# Design review: a nanobody against a Spirochaeta thermophila polymerase beta domain

The target is the DNA polymerase beta domain region of a protein from Spirochaeta thermophila. Its site spans helices, strands and loops, with aromatic and aliphatic side chains beside a group of aspartates.

Target sequence: MPSAIQRRSFGSLVIYSVDRTLIHRALDDYVKKLQQRPEVEAVVLFGSFNTDRFGVGSDVDILVVVRDTPVPFFDRSAHYRPEEFPVDIDVFVYTVEEVRRGQPLARTALEGGTVLWAREGMDVKALITG

Starting nanobody (VHH): QVQLVESGGGSVQAGGSLRLSCAASGSTSSIRALGWFRQAPGKEREGVAALIRRNGYTYYANSVKGRFTVSLDNAKNTVYLQMNSLKPEDTALYYCAAKVSRKGNGYSAGAFGYWGQGTQVTVSA

Predicted structure:
Amino acid sequence: MPSAIQRRSFGSLVIYSVDRTLIHRALDDYVKKLQQRPEVEAVVLFGSFNTDRFGVGSDVDILVVVRDTPVPFFDRSAHYRPEEFPVDIDVFVYTVEEVRRGQPLARTALEGGTVLWAREGMDVKALITG
Amino acid sequence: QVQLVESGGGSVQAGGSLRLSCAASGSTSSIRALGWFRQAPGKEREGVAALIRRNGYTYYANSVKGRFTVSLDNAKNTVYLQMNSLKPEDTALYYCAAKVSRKGNGYSAGAFGYWGQGTQVTVSA
Repeated sequence: MPSAIQRRSFGSLVIYSVDRTLIHRALDDYVKKLQQRPEVEAVVLFGSFNTDRFGVGSDVDILVVVRDTPVPFFDRSAHYRPEEFPVDIDVFVYTVEEVRRGQPLARTALEGGTVLWAREGMDVKALITG
Repeated sequence: QVQLVESGGGSVQAGGSLRLSCAASGSTSSIRALGWFRQAPGKEREGVAALIRRNGYTYYANSVKGRFTVSLDNAKNTVYLQMNSLKPEDTALYYCAAKVSRKGNGYSAGAFGYWGQGTQVTVSA
């Protein structure tokens, strides 16, 4: 998979930039793959990508909300992250119940994030207002 | 090269508090996340808490949420774990770990390339 970080050389000068179109396309593909997993209820984009602070060296931040999972908490990212992505990506995975119980990172993600997809009947942002 | 040195472990009665410290040295600017893991005798090592350096996000195991707080003093390159309302099941050897790789398995233990030697926490009933 090509990198979204573009490097241009002009003699000894090197300039880096970010291809946001490539990142959006990769997010679309990743969300489609997550939809195929029956336990996945919602996918939320949060962090600096939704702001003008996103740049070279930034990570894309993703919250994945699942109904339930047998995967131990600190191991979940490895089981849900994409195999390849054109920029660094952080994936945080919480169950619906963990979100309701007030996990701080999930609350941060839902308060400032953009819902990329949610399963029919899932109002993921409502989980933190109850 | 990153070196990590834990301190602050000890014995405490249930309900008590301890504060662990982990001083980082060497190539500390390369650190992307700092974490605390623990291992009790006869049990698997488990993640306790982590702090992501770029944005300050914190990440906690469910068993410690609301009781433990991870924080970072960037000037001292020192991460802390404030442990309140301690329970006997918190008894373990606590390790500080640093992640420097931009890629890897998120925040599983395997994603952390540098480890301290550990500090013992013992909580008596």

No binder here has been made or assayed; all structures and outcomes are computed. Numbering is sequential along each chain and follows no antibody scheme.

At the start, the binder's CDR2 lays Ala50, Ile52, Tyr57 and Tyr59 on the hydrophobic surface, while its Arg54 forms salt bridges with target Asp59, Asp61 and Asp90. In CDR3, Tyr107 hydrogen-bonds to target Asp90, and Ser108 pairs its backbone with that of target Phe74. Each design is built from, and compared with, the best so far: the incumbent.

## Tyr57Leu and Gly113Ala

In the Tyr57Leu, Gly113Ala variant, the predicted interaction with the target is strengthened. CDR2 Leu57 packs against target Phe46, Leu105 and Thr108 as tyrosine does, so a smaller aliphatic side chain appears sufficient. CDR3 position 113 has no lasting target contact either way, though alanine may stiffen the loop. Neither mutation can be credited alone, and both carry forward.

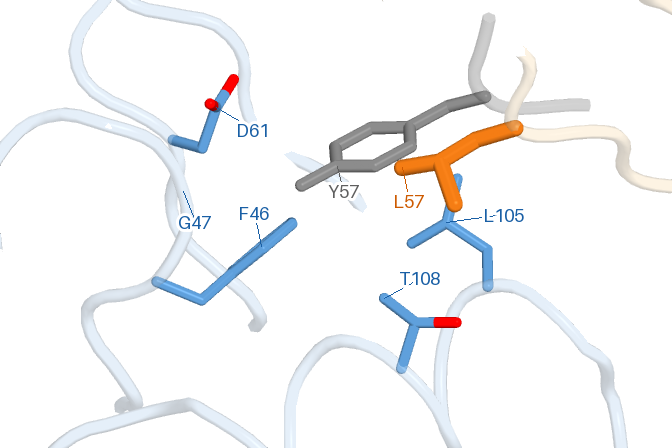
Tyr57Leu, with the old side chain gray, the new one orange, and target residues including Phe46, Leu105 and Thr108 blue. These views use one predicted model apiece and draw its polar contacts as dashes; the text goes by what most predictions agree on, which may be fewer bonds.

## Leu57Phe, Arg102Pro and Tyr107Met

Leu57Phe, Arg102Pro and Tyr107Met are evaluated together for predicted binding, and the call is strongly unfavorable. The binder cannot be placed reliably, so its new contacts are unknown. Proline cannot supply the salt bridges that CDR3 Arg102 makes to target Asp59 and Asp88, and methionine lacks tyrosine's hydroxyl for target Asp90. The incumbent stands.

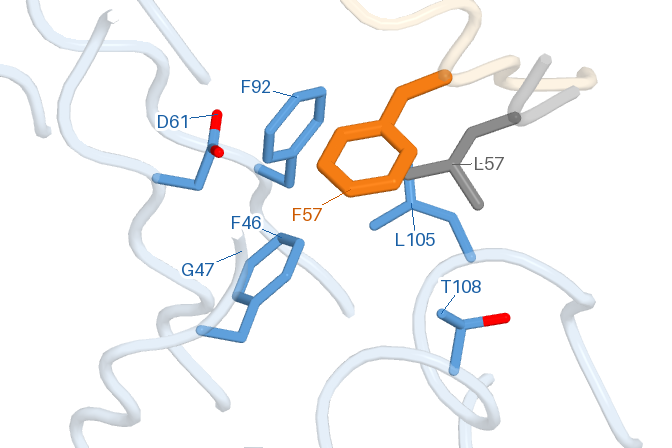
Leu57Phe among target Phe46, Phe92, Leu105 and Thr108.

## Ser108Phe

In terms of modelled binding, Ser108Phe is a large step backward from the incumbent. This CDR3 position keeps its backbone hydrogen bond to target Phe74 and its contact with Asp75. The ring also reaches target Ala78, which binder Asn105 stops touching. The bulk may displace its own loop neighbor, and the mutation is dropped.

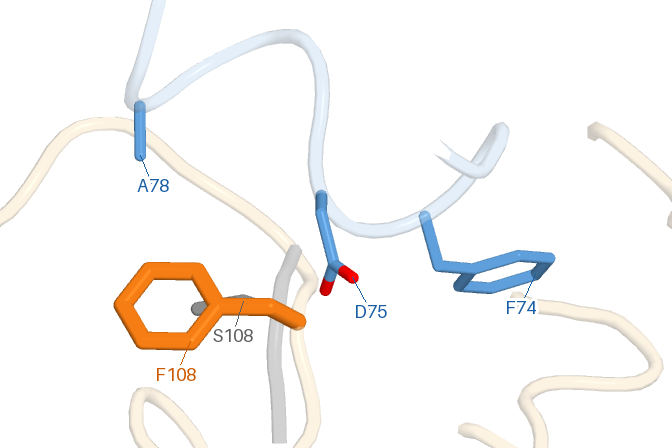
Ser108Phe beside target Phe74, Asp75 and Ala78.

## Leu57Pro and Ser108Asp

Predicted affinity after Leu57Pro and Ser108Asp stands far below that of the incumbent, and no dependable complex emerges. Proline may fall short of the hydrophobic patch that leucine covers, while aspartate would put a negative charge beside target Asp75. Neither is kept.

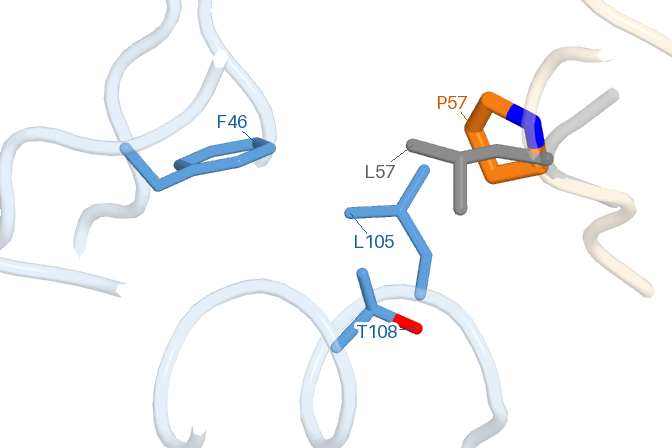
Leu57Pro, laid onto the earlier design's pose, with target Phe46, Leu105 and Thr108.

## Leu57Phe and Tyr107Phe

Computed for Leu57Phe with Tyr107Phe: weaker binding to the target. Binder Phe57 keeps target Phe46 but trades Leu105 and Thr108 for Asp61, a poor partner for a nonpolar ring. Binder Phe107 rests against target Phe74 and Phe92 but loses the hydrogen bond to Asp90. New contacts from binder Tyr59 to target Phe92, Val93 and Tyr94 apparently do not compensate, and the incumbent remains.

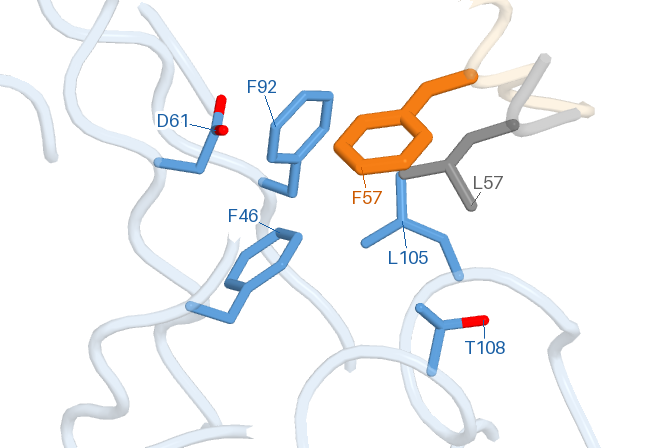
Leu57Phe with target Phe46, Asp61, Phe92, Leu105 and Thr108.

## Tyr107Leu

As far as predicted binding goes, Tyr107Leu is severely detrimental, and the binder's placement becomes uncertain. Tyrosine offers a hydroxyl to target Asp90 and a ring to nearby Phe92 on the strand. Leucine has neither feature, which probably explains why this mutation fails on its own.

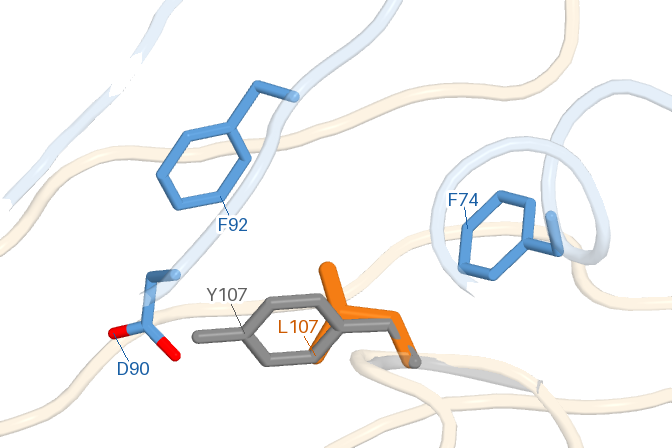
Tyr107Leu near target Phe74, Asp90 and Phe92.

## Arg32Tyr, Gly104Ala and Ala109Pro

In the Arg32Tyr, Gly104Ala, Ala109Pro variant, the modelled interaction is greatly weakened. CDR1 Tyr32 hydrogen-bonds to target Asp59 and Asp90, where the incumbent's arginine has no persistent contact. In CDR3, Ala104 loses glycine's faint contact with target Arg81, and Pro109 grazes target Asp75. These contacts do not explain the loss; a strained CDR3 backbone is one possibility. All are discarded.

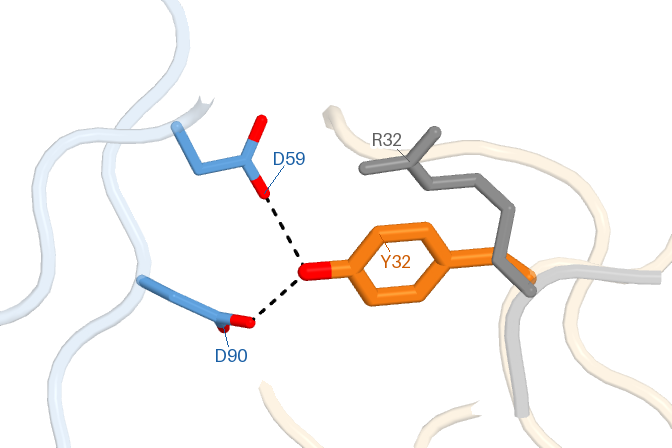
Arg32Tyr with target Asp59 and Asp90.

## Gly104Leu, Gly106Pro and Tyr107Met

For Gly104Leu, Gly106Pro and Tyr107Met, the call on predicted binding is strongly unfavorable, with no trustworthy bound arrangement. The incumbent's glycines only skim the target around Ser77 and Arg81, but may allow a turn that leucine and proline resist. The tyrosine that bonds to target Asp90 goes too, so the causes cannot be separated.

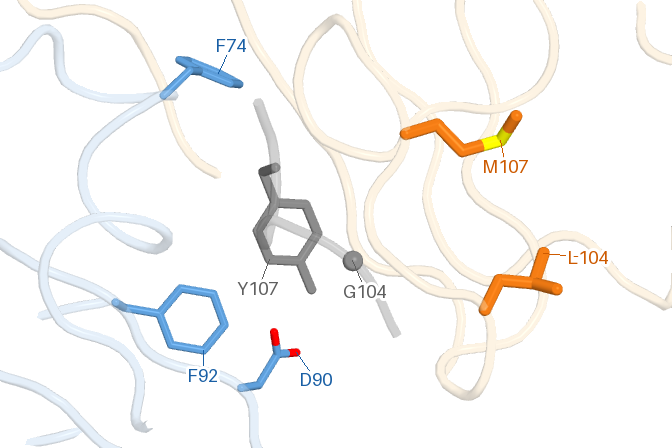
Tyr107Met and Gly104Leu, laid onto the earlier design's pose, with target Phe74, Asp90 and Phe92.

## Arg32Phe and Asn105His

Arg32Phe with Asn105His is a long step back from the incumbent in computed binding, and leaves the docking unresolved. Beforehand, binder Arg32 has no stable target partner and CDR3 Asn105 lies against target Ala78. The new rings may fit poorly, but such modest contacts do not account for the size of the loss.

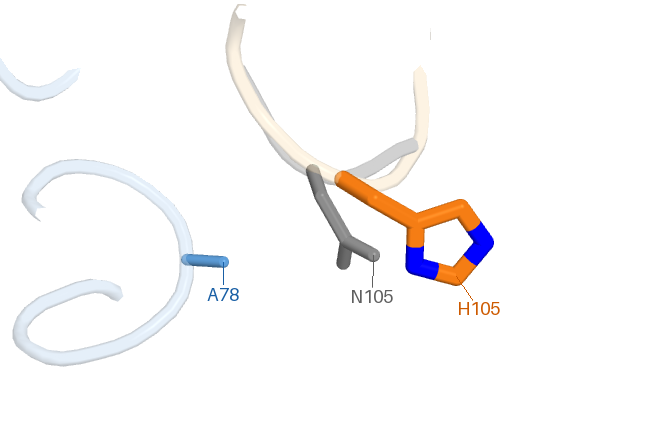
Asn105His beside target Ala78.

## Leu57Ile

Expected affinity after Leu57Ile falls far below the incumbent's. Isoleucine retains target Leu105 but loses Phe46 and Thr108, while binder Tyr59 gains target Phe92. Since the isomers share size and hydrophobic character, shape is the likely cause: branching next to the backbone seems to stop the side chain spanning the patch. Leucine stays.

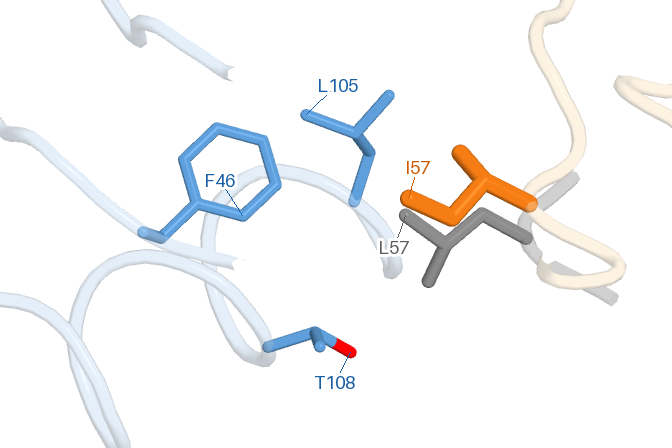
Leu57Ile with target Phe46, Leu105 and Thr108.

## Arg54Met, Tyr59Trp and Gly104Thr

Computed for Arg54Met, Tyr59Trp and Gly104Thr: much weaker binding, without a reliable model of the complex. Methionine cannot replace the arginine's salt bridges to target Asp61 and Asp90. Tryptophan may crowd target Phe73, Phe74 and Leu105, and threonine may restrict CDR3. None is isolated, and none is retained.

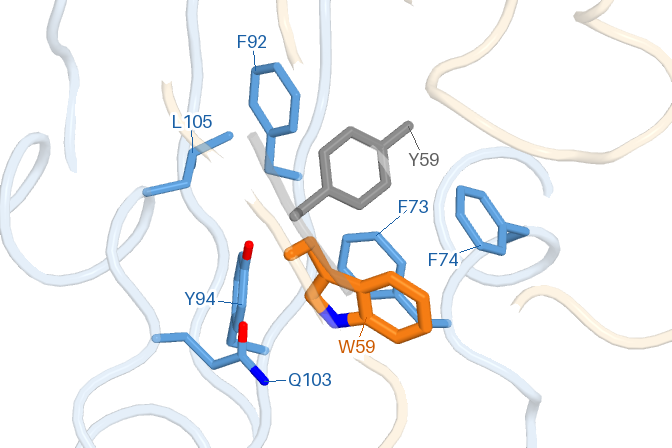
Tyr59Trp among target Phe73, Phe74, Phe92, Tyr94 and Leu105.

## Ala50Tyr

For binding the target, Ala50Tyr is predicted to be highly detrimental. Both side chains at this CDR2 position touch target Phe74, but with tyrosine the neighbors rearrange. Binder Tyr59 leaves target Phe74 for Phe92, Val93 and Tyr94; binder Tyr107 loses target Phe92; and framework Asn62 loses its hydrogen bond to target Gln103. This suggests a space suited to a small residue, and alanine stays.

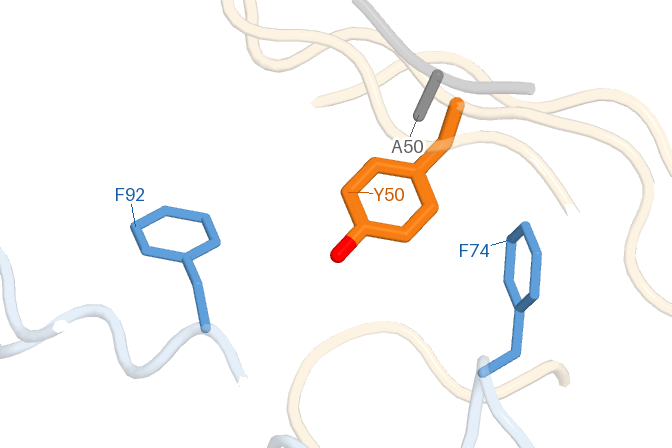
Ala50Tyr beside target Phe74 and Phe92.

## Tyr59Pro

In the Tyr59Pro variant, the computed interaction is strengthened. Proline preserves this CDR2 position's contacts with target Phe73, Phe74 and Leu105, and binder Tyr107 now reaches target Phe74 as well. The cluster apparently needs no aromatic partner here, and a compact nonpolar residue may let its neighbors settle. This design becomes the incumbent.

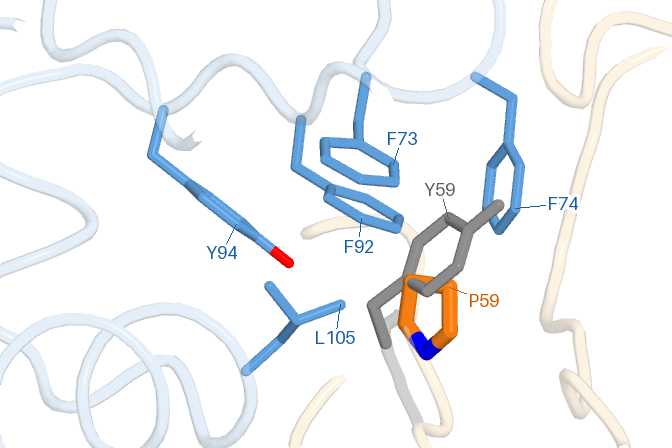
Tyr59Pro among target Phe73, Phe74, Phe92, Tyr94 and Leu105.

## Gly106Ala

Gly106Ala is assessed for its effect on predicted binding, and the call is unfavorable. Both residues merely brush target Ser77, so the contacts offer no explanation. CDR3 may favor a backbone shape that comes more easily to glycine, which is kept.

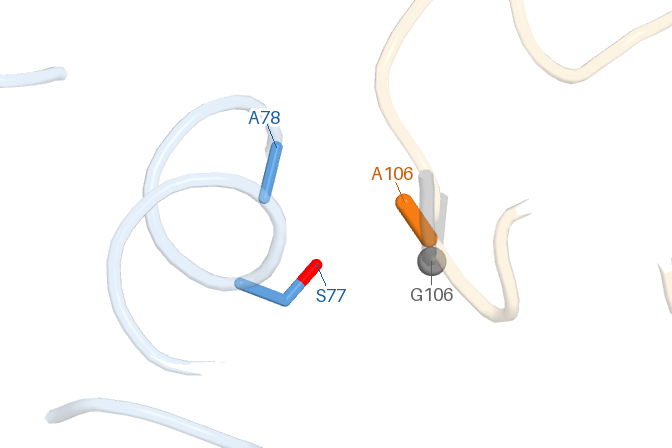
Gly106Ala near target Ser77 and Ala78.

## Pro59Met, Lys99Leu and Gly110Ala

In terms of predicted binding, Pro59Met with Lys99Leu and Gly110Ala improves on the incumbent. Binder Met59 holds target Phe73, Phe74 and Leu105 and adds Phe92, plausibly because its flexible thioether chain fits between aromatic rings. CDR3 positions 99 and 110 make no sustained target contact before or after.

Elsewhere, binder Tyr60 gains packing with target Pro104, binder Ser108 with target Asp75, and the backbone of binder Arg102 bonds to target Arg81. Binder Tyr107 gives up target Phe74. The gain belongs to the mutations as a set, and all carry forward.

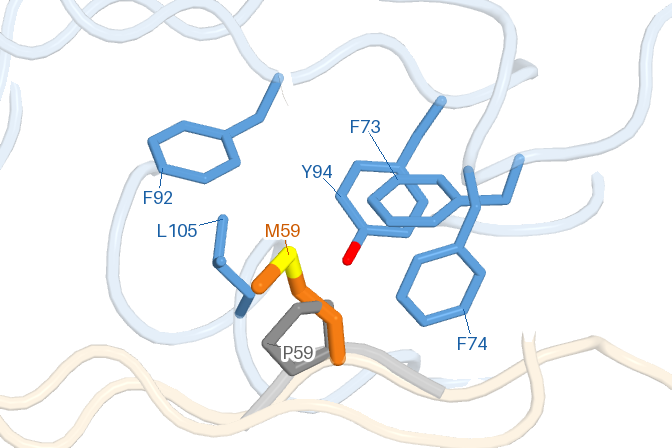
Pro59Met among target Phe73, Phe74, Phe92, Tyr94 and Leu105.

## Arg32Lys, Gly104Met and Tyr107Arg

Modelled affinity after Arg32Lys, Gly104Met and Tyr107Arg stands far below the incumbent's, and the bound position is uncertain. The incumbent's Arg32 and Gly104 touch the target only lightly. Arginine at binder position 107 could in principle pair with target Asp90, but may replace the ring against Phe92 poorly. The set is rejected.

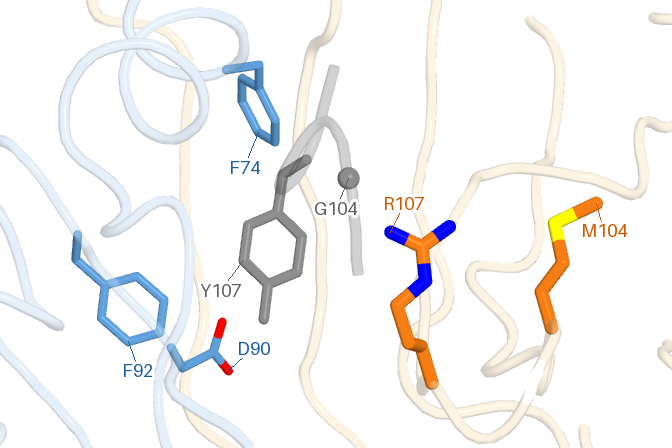
Tyr107Arg and Gly104Met, laid onto the earlier design's pose, with target Phe74, Asp90 and Phe92.

## Tyr107Val

Computed for Tyr107Val: far weaker binding. Valine loses target Asp90 and Phe92 and only grazes Phe74. The backbone hydrogen bond to target Phe74 passes from binder Ser108 to Ala109, binder Arg102 releases target Arg81, and binder Asn105 bonds to target Ser77. The tyrosine, which stays, therefore seems to hold CDR3 in register.

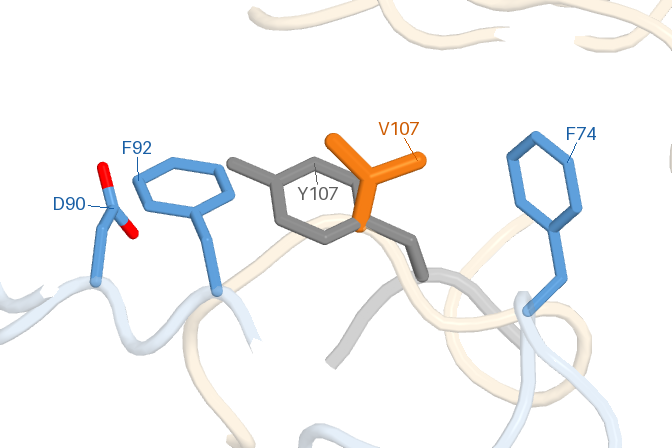
Tyr107Val near target Phe74, Asp90 and Phe92.

## Leu57Gln, Tyr107Phe and Ser108Ala

As far as expected binding goes, Leu57Gln, Tyr107Phe and Ser108Ala together are very detrimental. The binder's polar Gln57 loses target Phe46, its Phe107 keeps target Phe92 but loses Asp90, and its Ala108 keeps the backbone bond but loses target Asp75. Framework Tyr60 also parts from target Gln103 and Pro104. These losses may add up, and the incumbent holds.

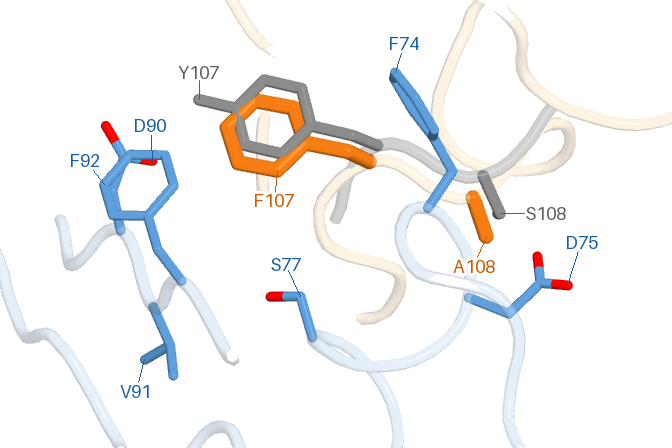
Tyr107Phe and Ser108Ala with target Phe74, Asp75, Asp90 and Phe92.

## The final design

The best design is the one formed by Pro59Met, Lys99Leu and Gly110Ala. Relative to the start it carries Tyr57Leu, Tyr59Met, Lys99Leu, Gly110Ala and Gly113Ala, and it is predicted to bind far better.

Final sequence: QVQLVESGGGSVQAGGSLRLSCAASGSTSSIRALGWFRQAPGKEREGVAALIRRNGLTMYANSVKGRFTVSLDNAKNTVYLQMNSLKPEDTALYYCAALVSRKGNGYSAAAFAYWGQGTQVTVSA

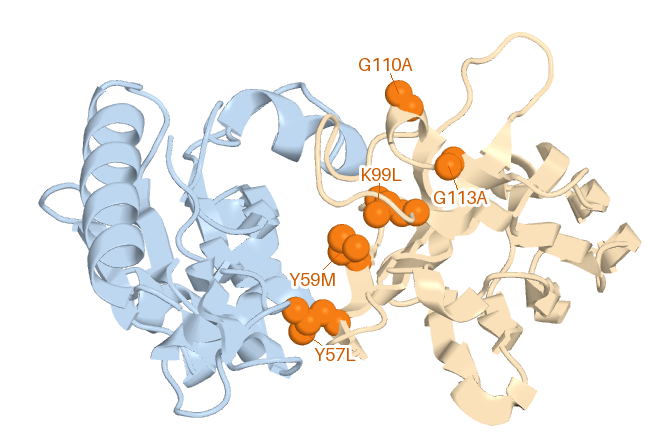
The whole final complex, with the target pale blue, the binder pale orange, and side chains that differ from the start as orange spheres.

## What this target wants from a binder

The predictions favor nonpolar CDR2 side chains of particular shapes. Leucine at binder position 57 spans target Phe46, Leu105 and Thr108, where even isoleucine fares badly. At binder position 59, facing the target's phenylalanines, proline beats tyrosine, and methionine belongs to the best combination. Binder position 50 does much better with alanine than with tyrosine.

In CDR3, they favor Tyr107, whose ring meets target Phe92 and whose hydroxyl suits Asp90; every design replacing it fares worse. They also favor a small Ser108 beside target Phe74 and Asp75, and glycine at binder position 106. The best model retains salt bridges from binder Arg54 and Arg102 to the target's aspartates, and framework contacts from Tyr60, Asn62 and Lys65 around target Gln103, though no design isolates their value.

The predictions argue against aromatic bulk at binder positions 50 and 108. Changes at binder positions 32 and 104 also fare poorly, but appear only in combinations. A new contact is no sure sign of improvement, especially when neighboring contacts are lost alongside it.